# Nanobody recognition of a Bacillaceae nucleotidyltransferase domain

The target is a nucleotidyltransferase domain-containing protein from Bacillaceae, or possibly a single domain of it. The binding site combines a helix near the N-terminus, a short central segment and a loop toward the C-terminus.

Target sequence: MAEVHHREAILSKISNILRENLGDKQVTVYLFGSWAKGNIHTSSDIDIAIDHKNLPNGFLYRIRAAFEESTIPYQIDAIDLPNVDENFRNKVFREGIQWDVCKSESPLRTKH

Starting nanobody: QVQLVESGGGLVQSGDSLRLSCTASGRIFRFAFMGWYRQAPGKRRELVADINVNGFTAYADSVKGRFTISRDNTKDTVYLQMNSLKPEDTAVYYCNAFKLAPVRYYWGKGTQVTVSS

Backbone model:
């Protein structure tokens, strides 16, 4: 359960799905909850939050469907961050870890 | 790319304390987690403690109350304070850093900790 590579394998699968569905969008993704806090015995849901301004209606349905069709053996709770209350959103900003999924290209490719 | 260098290991007696350090060649706030794993002879490598970019910590049950992980972003260093050491804490201790994008682990070469009874 606390295998060194288990967390990496699961988060890599999630990352690939997020990149496939959001990689060309203007979004910020956060990992939060127990998986972000480093619990070594995590069997809980994997919590992600997606912040954005102008994603089309139904984007979250596509992401959730992709997770459901995957081989990931955890429930993934994907949250539309603009549509939660402000206290919850501030908690995600404070305790979450940003997950860069928007660009498949290296950080070496600058914004210049 | 990223190099992690551990120090502070050694031979001590049961009940003693040690402090391990792990210095990264890059800025540690870019990692989602940094932490310590250990591997005793004939055993699997196991998580001892980690600390995330926001300062949240997690510990293996076997070390809770005895070990404390901390980080210093200005020195790009993560520490493991190990108190009340026991013979079963004998292992090679490895520093680890974990990124989310791309998802990747980086490992140090390890430092030996030996606790005699």
């Amino acid at each position: 359960m606390a295998e060194v590579h288990h967390r990496e394998a699961i988060l890599s699968k999630i990352s690939n799905i997020l990149r496939e569905n959001l990689g060309d969008k203007q979004v910020t993704v956060y990992l939060f909850g127990s998986w972000a806090k480093g619990n070594i015995h995590t069997s809980s849901d994997i919590d992600i939050a997606i912040d954005h301004k102008n994603l089309p209606n139904g984007f979250l349905y596509r992401i959730r469907a992709a997770f459901e069709e995957s081989t990931i053996p955890y429930q993934i709770d994907a949250i539309d961050l603009p549509n939660v209350d402000e206290n919850f959103r501030n908690k995600v900003f404070r305790e979450g870890i940003q997950w860069d999924v928007c660009k498949s290209e290296s950080p070496l490719r600058t914004k210049h | 790319q990223v190099q992690l260098v551990e120090s502070g290991g050694g031979l001590v007696q049961s009940g003693d304390s040690l402090r391990l350090s792990c210095t990264a060649s890059g800025r540690i706030f870019r990692f989602a987690f940094m932490g310590w794993y250990r591997q005793a002879p004939g055993k699997r490598r196991e998580l001892v403690a980690d600390i995330n970019v926001n300062g949240f910590t997690a510990y293996a049950d076997s070390v809770k109350g005895r070990f404390t992980i901390s980080r210093d972003n200005t020195k790009d260093t993560v520490y493991l304070q190990m108190n009340s050491l026991k013979p079963e804490d004998t292992a090679v201790y490895y520093c680890n850093a974990f990124k989310l994008a791309p998802v990747r682990y980086y490992w140090g070469k390890g430092t030996q900790v030996t606790v005699s009874s």

Residues are numbered sequentially along each chain, not by an antibody convention. The structures are computed, and each outcome comes from comparing predicted interfaces rather than from measurement.

In the starting complex, the binder's CDR3 lies against the target's first helix (R7, E8, L11 and S12) and reaches L31, I97 and W99. CDR1 and CDR2 meet the target's A36–G38 and E95–I97 segments, while framework aromatics touch target V4. Each round alters the working design, the best one so far.

## Round 1: R104K

Binder R104, in CDR3, only grazes target E8. Exchanging it for lysine is predicted to be harmless but no help. Lysine keeps the positive charge and the same marginal contact, so the interface probably has little use for arginine's guanidinium group. The working design keeps R104.

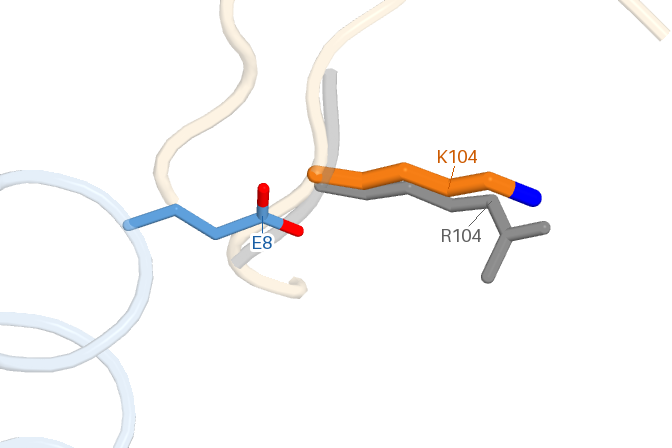
R104K beside target E8, with the old side chain in gray, the new one in orange and target residues in blue. Each close-up shows one of several predicted models, with close polar atoms joined by dashes; only those that persist from model to model count as bonds in the text.

## Round 2: P102L

Binder P102, also in CDR3, has no lasting contact with the target. With leucine in its place, the nanobody is predicted to bind more tightly, and P102L enters the working design.

Leucine makes no lasting contact either. Elsewhere, binder D50 trades its salt bridge with target R7 for a hydrogen bond to N39, and binder N52 and A101 lose their packing against target I97 and D100. These shifts do not clearly explain the gain. Removing proline's backbone constraint may let the loop settle more comfortably.

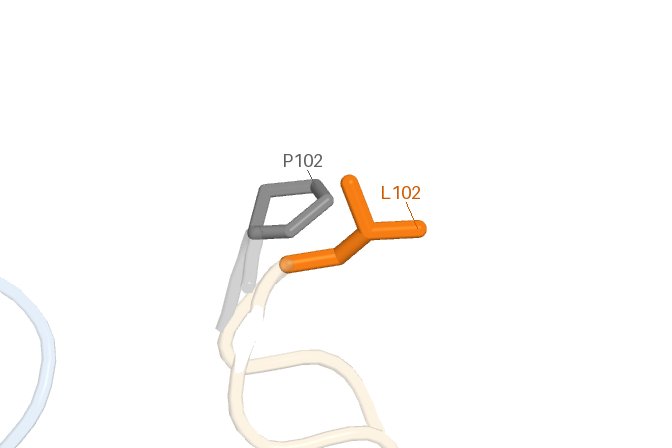
P102L, with no target residue near enough to draw.

## Round 3: L100R and V103I

Both changes fall in CDR3. Binder L100 rests against target L31, I97 and W99, and V103 against E8, L11 and S12. The double variant is predicted to bind far more weakly and is dropped.

The model cannot place it reliably on the target. A charged arginine seems ill suited to the nonpolar patch that holds leucine, and isoleucine's extra carbon might crowd the helix, but the two effects cannot be separated.

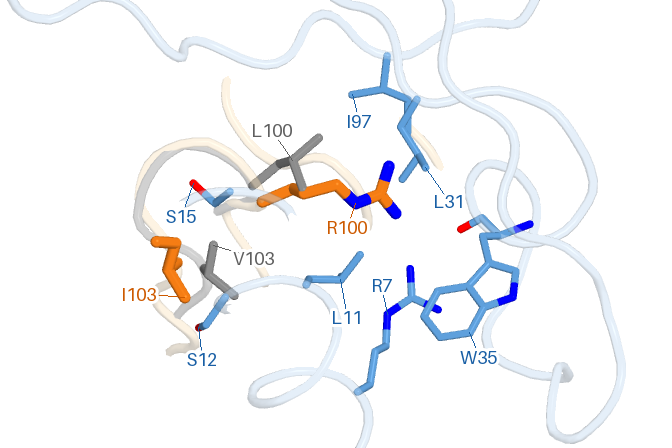
L100R and V103I laid onto the earlier pose, with target R7, L11, S12, S15, L31, W35 and I97.

## Round 4: R30N

Binder R30, in CDR1, makes no consistent contact with the target. Asparagine here leaves predicted binding about where it was. It too stays out of the interface, which suggests that the charge at this position matters little. The hydrogen bond from binder D50 to target N39 disappears without evident cost. The change is not adopted.

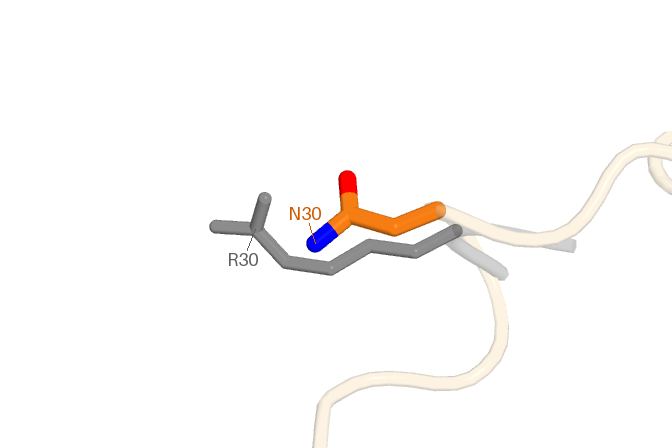
R30N, with no target residue within drawing range.

## Round 5: R104K

Lysine again replaces the binder arginine that brushes target E8, now with L102 nearby. Predicted binding is essentially unchanged. Lysine brushes E8 just as lightly, so the two basic residues appear interchangeable, and the working design stays as it is.

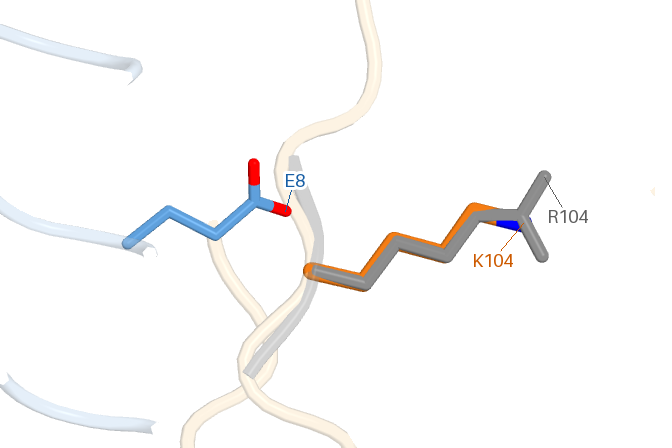
R104K next to target E8.

## Round 6: N54L

Binder N54, in CDR2, forms hydrogen bonds to the backbone of target E95 and G96. Changing it to leucine is predicted to be very harmful, and asparagine is retained.

Leucine packs against E95, but its side chain cannot form hydrogen bonds. Binder F33 and L100 also lose contact with target K37 and I97, respectively, while D50 returns from N39 to R7 and N52 regains I97. The likely cost is the lost backbone pairing: exposed peptide groups need a polar partner, which a hydrocarbon of similar size cannot supply.

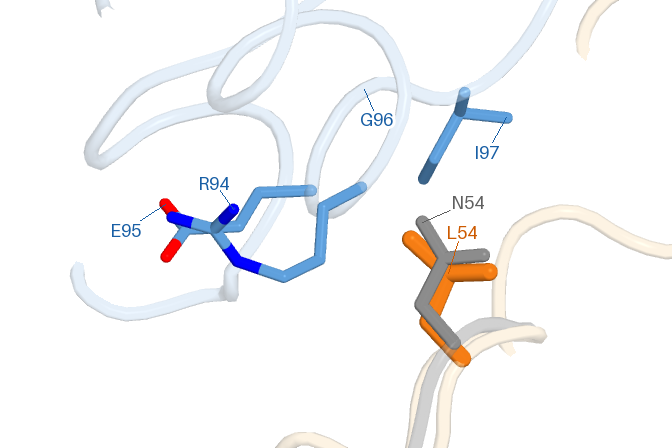
N54L with target R94, E95, G96 and I97.

## Round 7: R30N and Y105D

Binder R30 lies outside the interface, whereas Y105, in CDR3, packs against target V4 and E8 and hydrogen-bonds to R7. Together, the changes give a nanobody predicted to bind more tightly. Both are carried forward.

N30 still has no regular partner. D105 forms a salt bridge with target R7 and meets E8 through packing and a backbone hydrogen bond. Binder N96 and F98 now also engage R7, and framework R44 pairs with target E3, while the D50–N39 bond is lost. Since R30N alone made no difference, Y105D is the probable source of the gain. Pairing a carboxylate with R7 apparently outweighs the nearby like charge of E8.

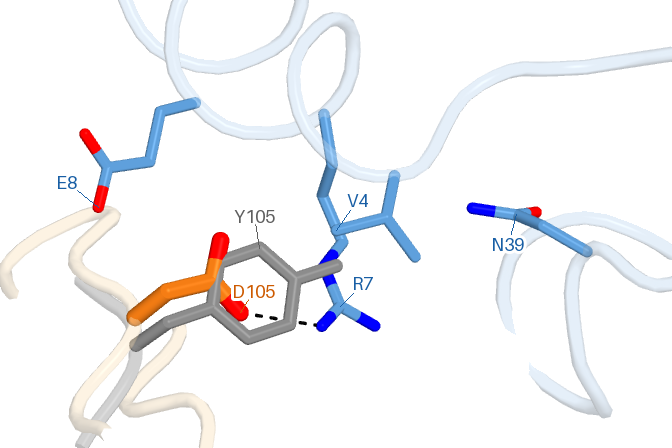
Y105D with target V4, R7, E8 and N39.

## Round 8: F98M and L102S

In CDR3, binder F98 lies against target R7 and L11, while L102 has no regular partner. This pair of changes is predicted to be strongly harmful, so neither is kept.

Methionine contacts E8 instead of R7 and L11, and serine stays clear of the target. Binder N96 loses its hydrogen bond to R7, and F33 moves from target K37 and G38 to R7. A flexible methionine may be a poor substitute for a flat ring on this helix, although serine could also alter the loop.

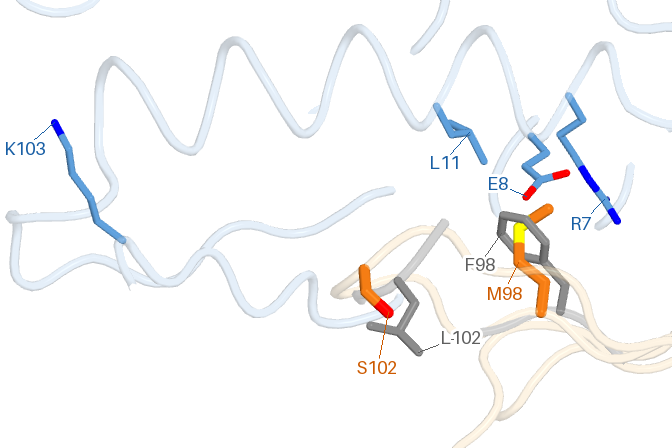
F98M and L102S with target R7, E8, L11 and K103.

## Round 9: V103N

Binder V103 nestles among E8, L11 and S12 on the target helix. With asparagine as the only change, predicted binding is much weaker, and valine stays.

No dependable binding arrangement emerges. Valine probably suits the spot because it is compact and nonpolar, whereas an amide pressed against L11 would give up water without gaining a good hydrogen-bond partner.

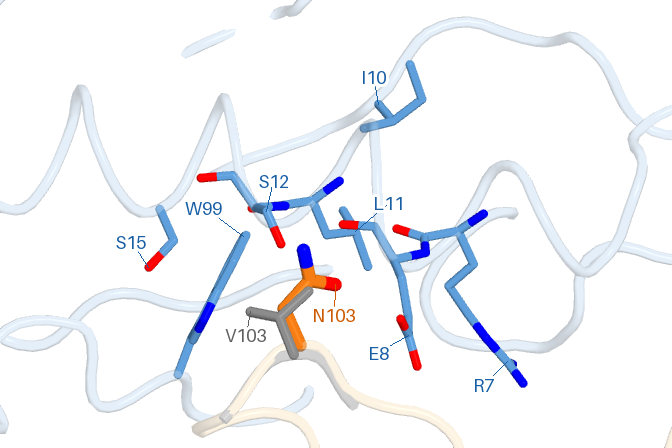
V103N laid onto the earlier pose, with target R7, E8, I10, L11, S12, S15 and W99.

## Round 10: N96Y and V103D

Binder N96, at the base of CDR3, hydrogen-bonds to target R7, and V103 contacts E8, L11 and S12. The variant carrying both changes is predicted to bind much more weakly and is set aside.

Its position on the target is uncertain. Aspartate would put a negative charge beside E8 and against nonpolar L11, a mismatch consistent with the V103N result. Bulky tyrosine might also disturb the contacts around R7, but its share is unknown.

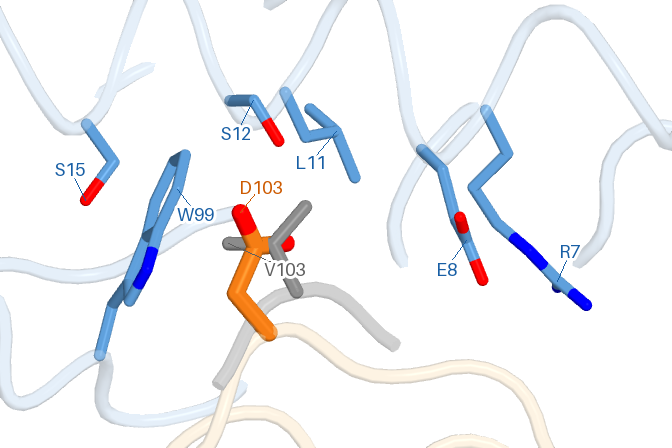
V103D laid onto the earlier pose, with target R7, E8, L11, S12, S15 and W99.

## Round 11: F33W and L100Q

Binder F33, in CDR1, covers target A36, K37, G38 and I97. L100 sits against target L31, I97 and W99 and makes a backbone hydrogen bond to W99. The combination is predicted to be severely harmful, and the working design is unchanged.

The model offers no trustworthy complex. Tryptophan may be too large for the space, and glutamine too polar for leucine's patch. Neither is tested alone, so both explanations remain tentative.

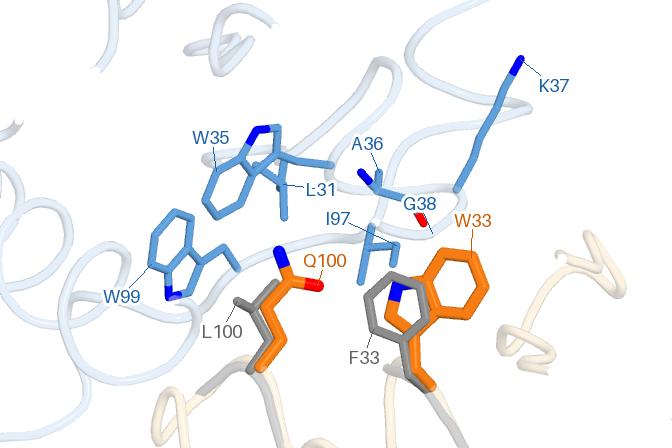
F33W and L100Q laid onto the earlier pose, with target L31, W35, A36, K37, G38, I97 and W99.

## Round 12: A58N and R104K

Binder A58, in CDR2, makes only glancing contact with target K37 and I40, as R104 does with E8. The two changes are predicted to be helpful together, and both join the working design.

N58 hydrogen-bonds to the backbone of K37 and packs against G38. K104 remains peripheral, and binder F33 loses contact with target I97. Because R104K alone was neutral in earlier designs, A58N probably accounts for the gain, its amide reaching a peptide group that alanine's methyl cannot pair with.

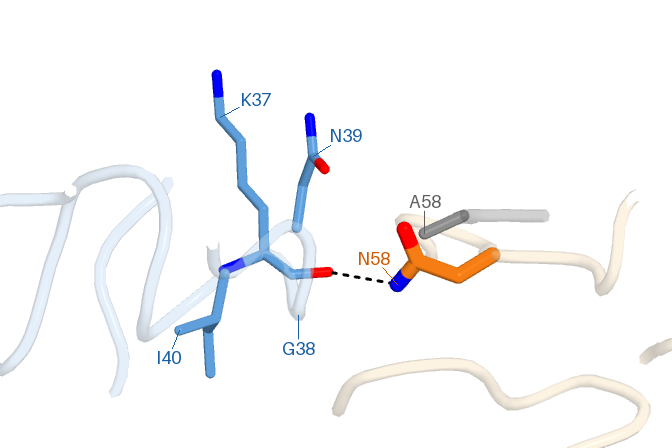
A58N with target K37, G38, N39 and I40.

## Round 13: L102F

Binder L102 still has no persistent contact with the target. With phenylalanine there, the nanobody is predicted to bind about equally well. The ring just reaches target K103 and S104, apparently too lightly to matter. This fits the idea that position 102 acts through loop shape more than packing. Leucine remains.

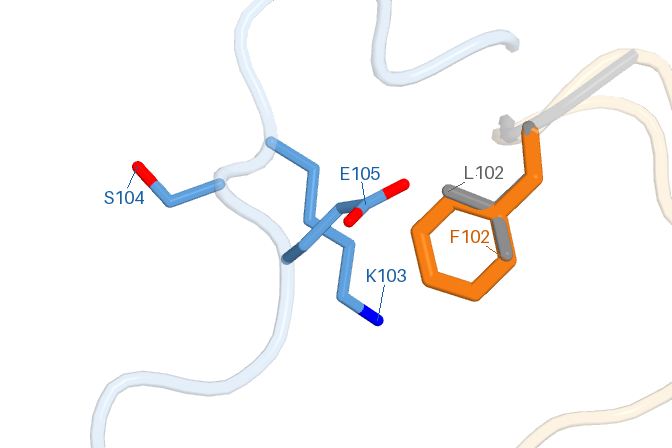
L102F with target K103, S104 and E105.

## Round 14: K99S

Binder K99 lies between F98 and L100 in CDR3 but has no stable target contact itself. Shortening it to serine gives a design predicted to bind more tightly, and the change is kept.

Serine has no stable contact either, so the contacts leave the gain unexplained. A small, neutral residue may make it easier for the loop to position its neighbors.

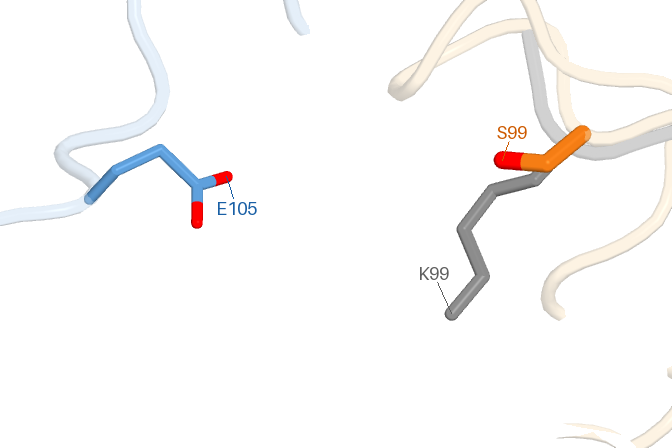
K99S with target E105.

## Round 15: F98Y

Binder F98 presses its ring against target R7 and L11. Tyrosine adds only a hydroxyl group, yet the change is predicted to be very harmful and is discarded.

The variant has no well-defined placement on the target. The ring probably occupies a close-fitting spot with no room, or no polar partner, for the hydroxyl.

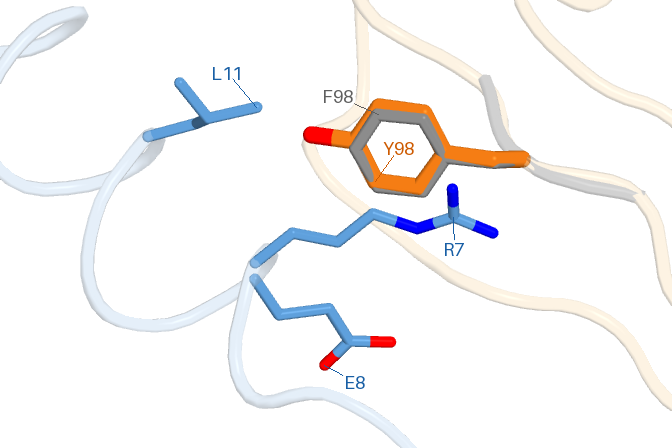
F98Y laid onto the earlier pose, with target R7, E8 and L11.

## Round 16: N54R and F98W

Binder N54 pairs with the backbone of target E95 and G96, and F98 rests on R7 and L11. Predicted binding becomes far weaker when both are replaced, so the working design stands.

Again, no reliable complex is found. Arginine may be too long to reproduce asparagine's hydrogen bonds, and tryptophan too broad for phenylalanine's place. Both positions have been sensitive before, and either change could be responsible.

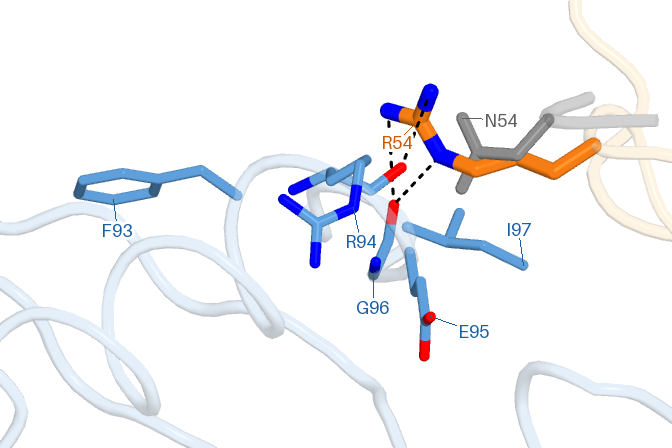
N54R with target F93, R94, E95, G96 and I97.

## The final design

The best design is the one from round 14, carrying R30N, A58N, K99S, P102L, R104K and Y105D. It is predicted to bind far more tightly than the starting nanobody, and its interface is modelled with confidence.

Final nanobody: QVQLVESGGGLVQSGDSLRLSCTASGRIFNFAFMGWYRQAPGKRRELVADINVNGFTNYADSVKGRFTISRDNTKDTVYLQMNSLKPEDTAVYYCNAFSLALVKDYWGKGTQVTVSS

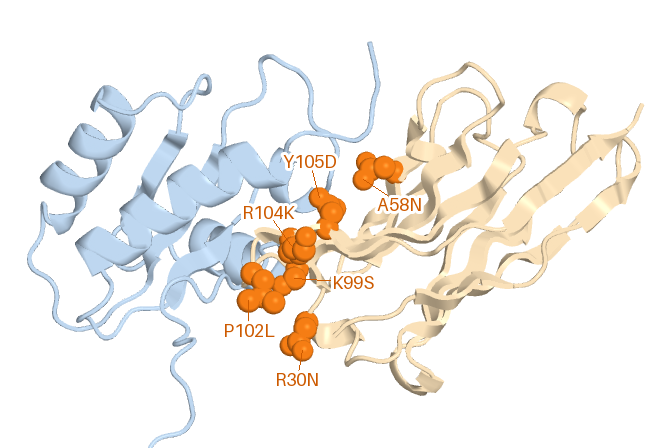
The final complex, with the target in pale blue, the binder in pale orange and side chains that differ from the start as orange spheres.

## What this target wants from a binder

The predictions favor closely fitted nonpolar side chains on the target's first helix: phenylalanine at binder position 98 against R7 and L11, and valine at 103 against E8, L11 and S12. Binder L100 fills the patch formed by target L31, I97 and W99, and F33 covers A36–G38. The case for keeping these last two rests only on paired changes.

Around this core, the predictions favor short polar side chains. Asparagines at binder positions 52, 54 and 58 pair with the target backbone at A36, E95–G96 and K37, respectively. Target R7 is met by the binder's D105 carboxylate and N96 amide. Residues off the interface count too, with serine favored over lysine at binder position 99, and leucine or phenylalanine over proline at 102. Positions 30 and 104 tolerate the alternatives tried.

The clearest things to avoid are a polar side chain at binder position 103, even one added hydroxyl on F98, and a nonpolar replacement for N54. Charged or polar residues at 100 and larger rings at 33 or 98 also appear only in designs predicted to bind far more weakly.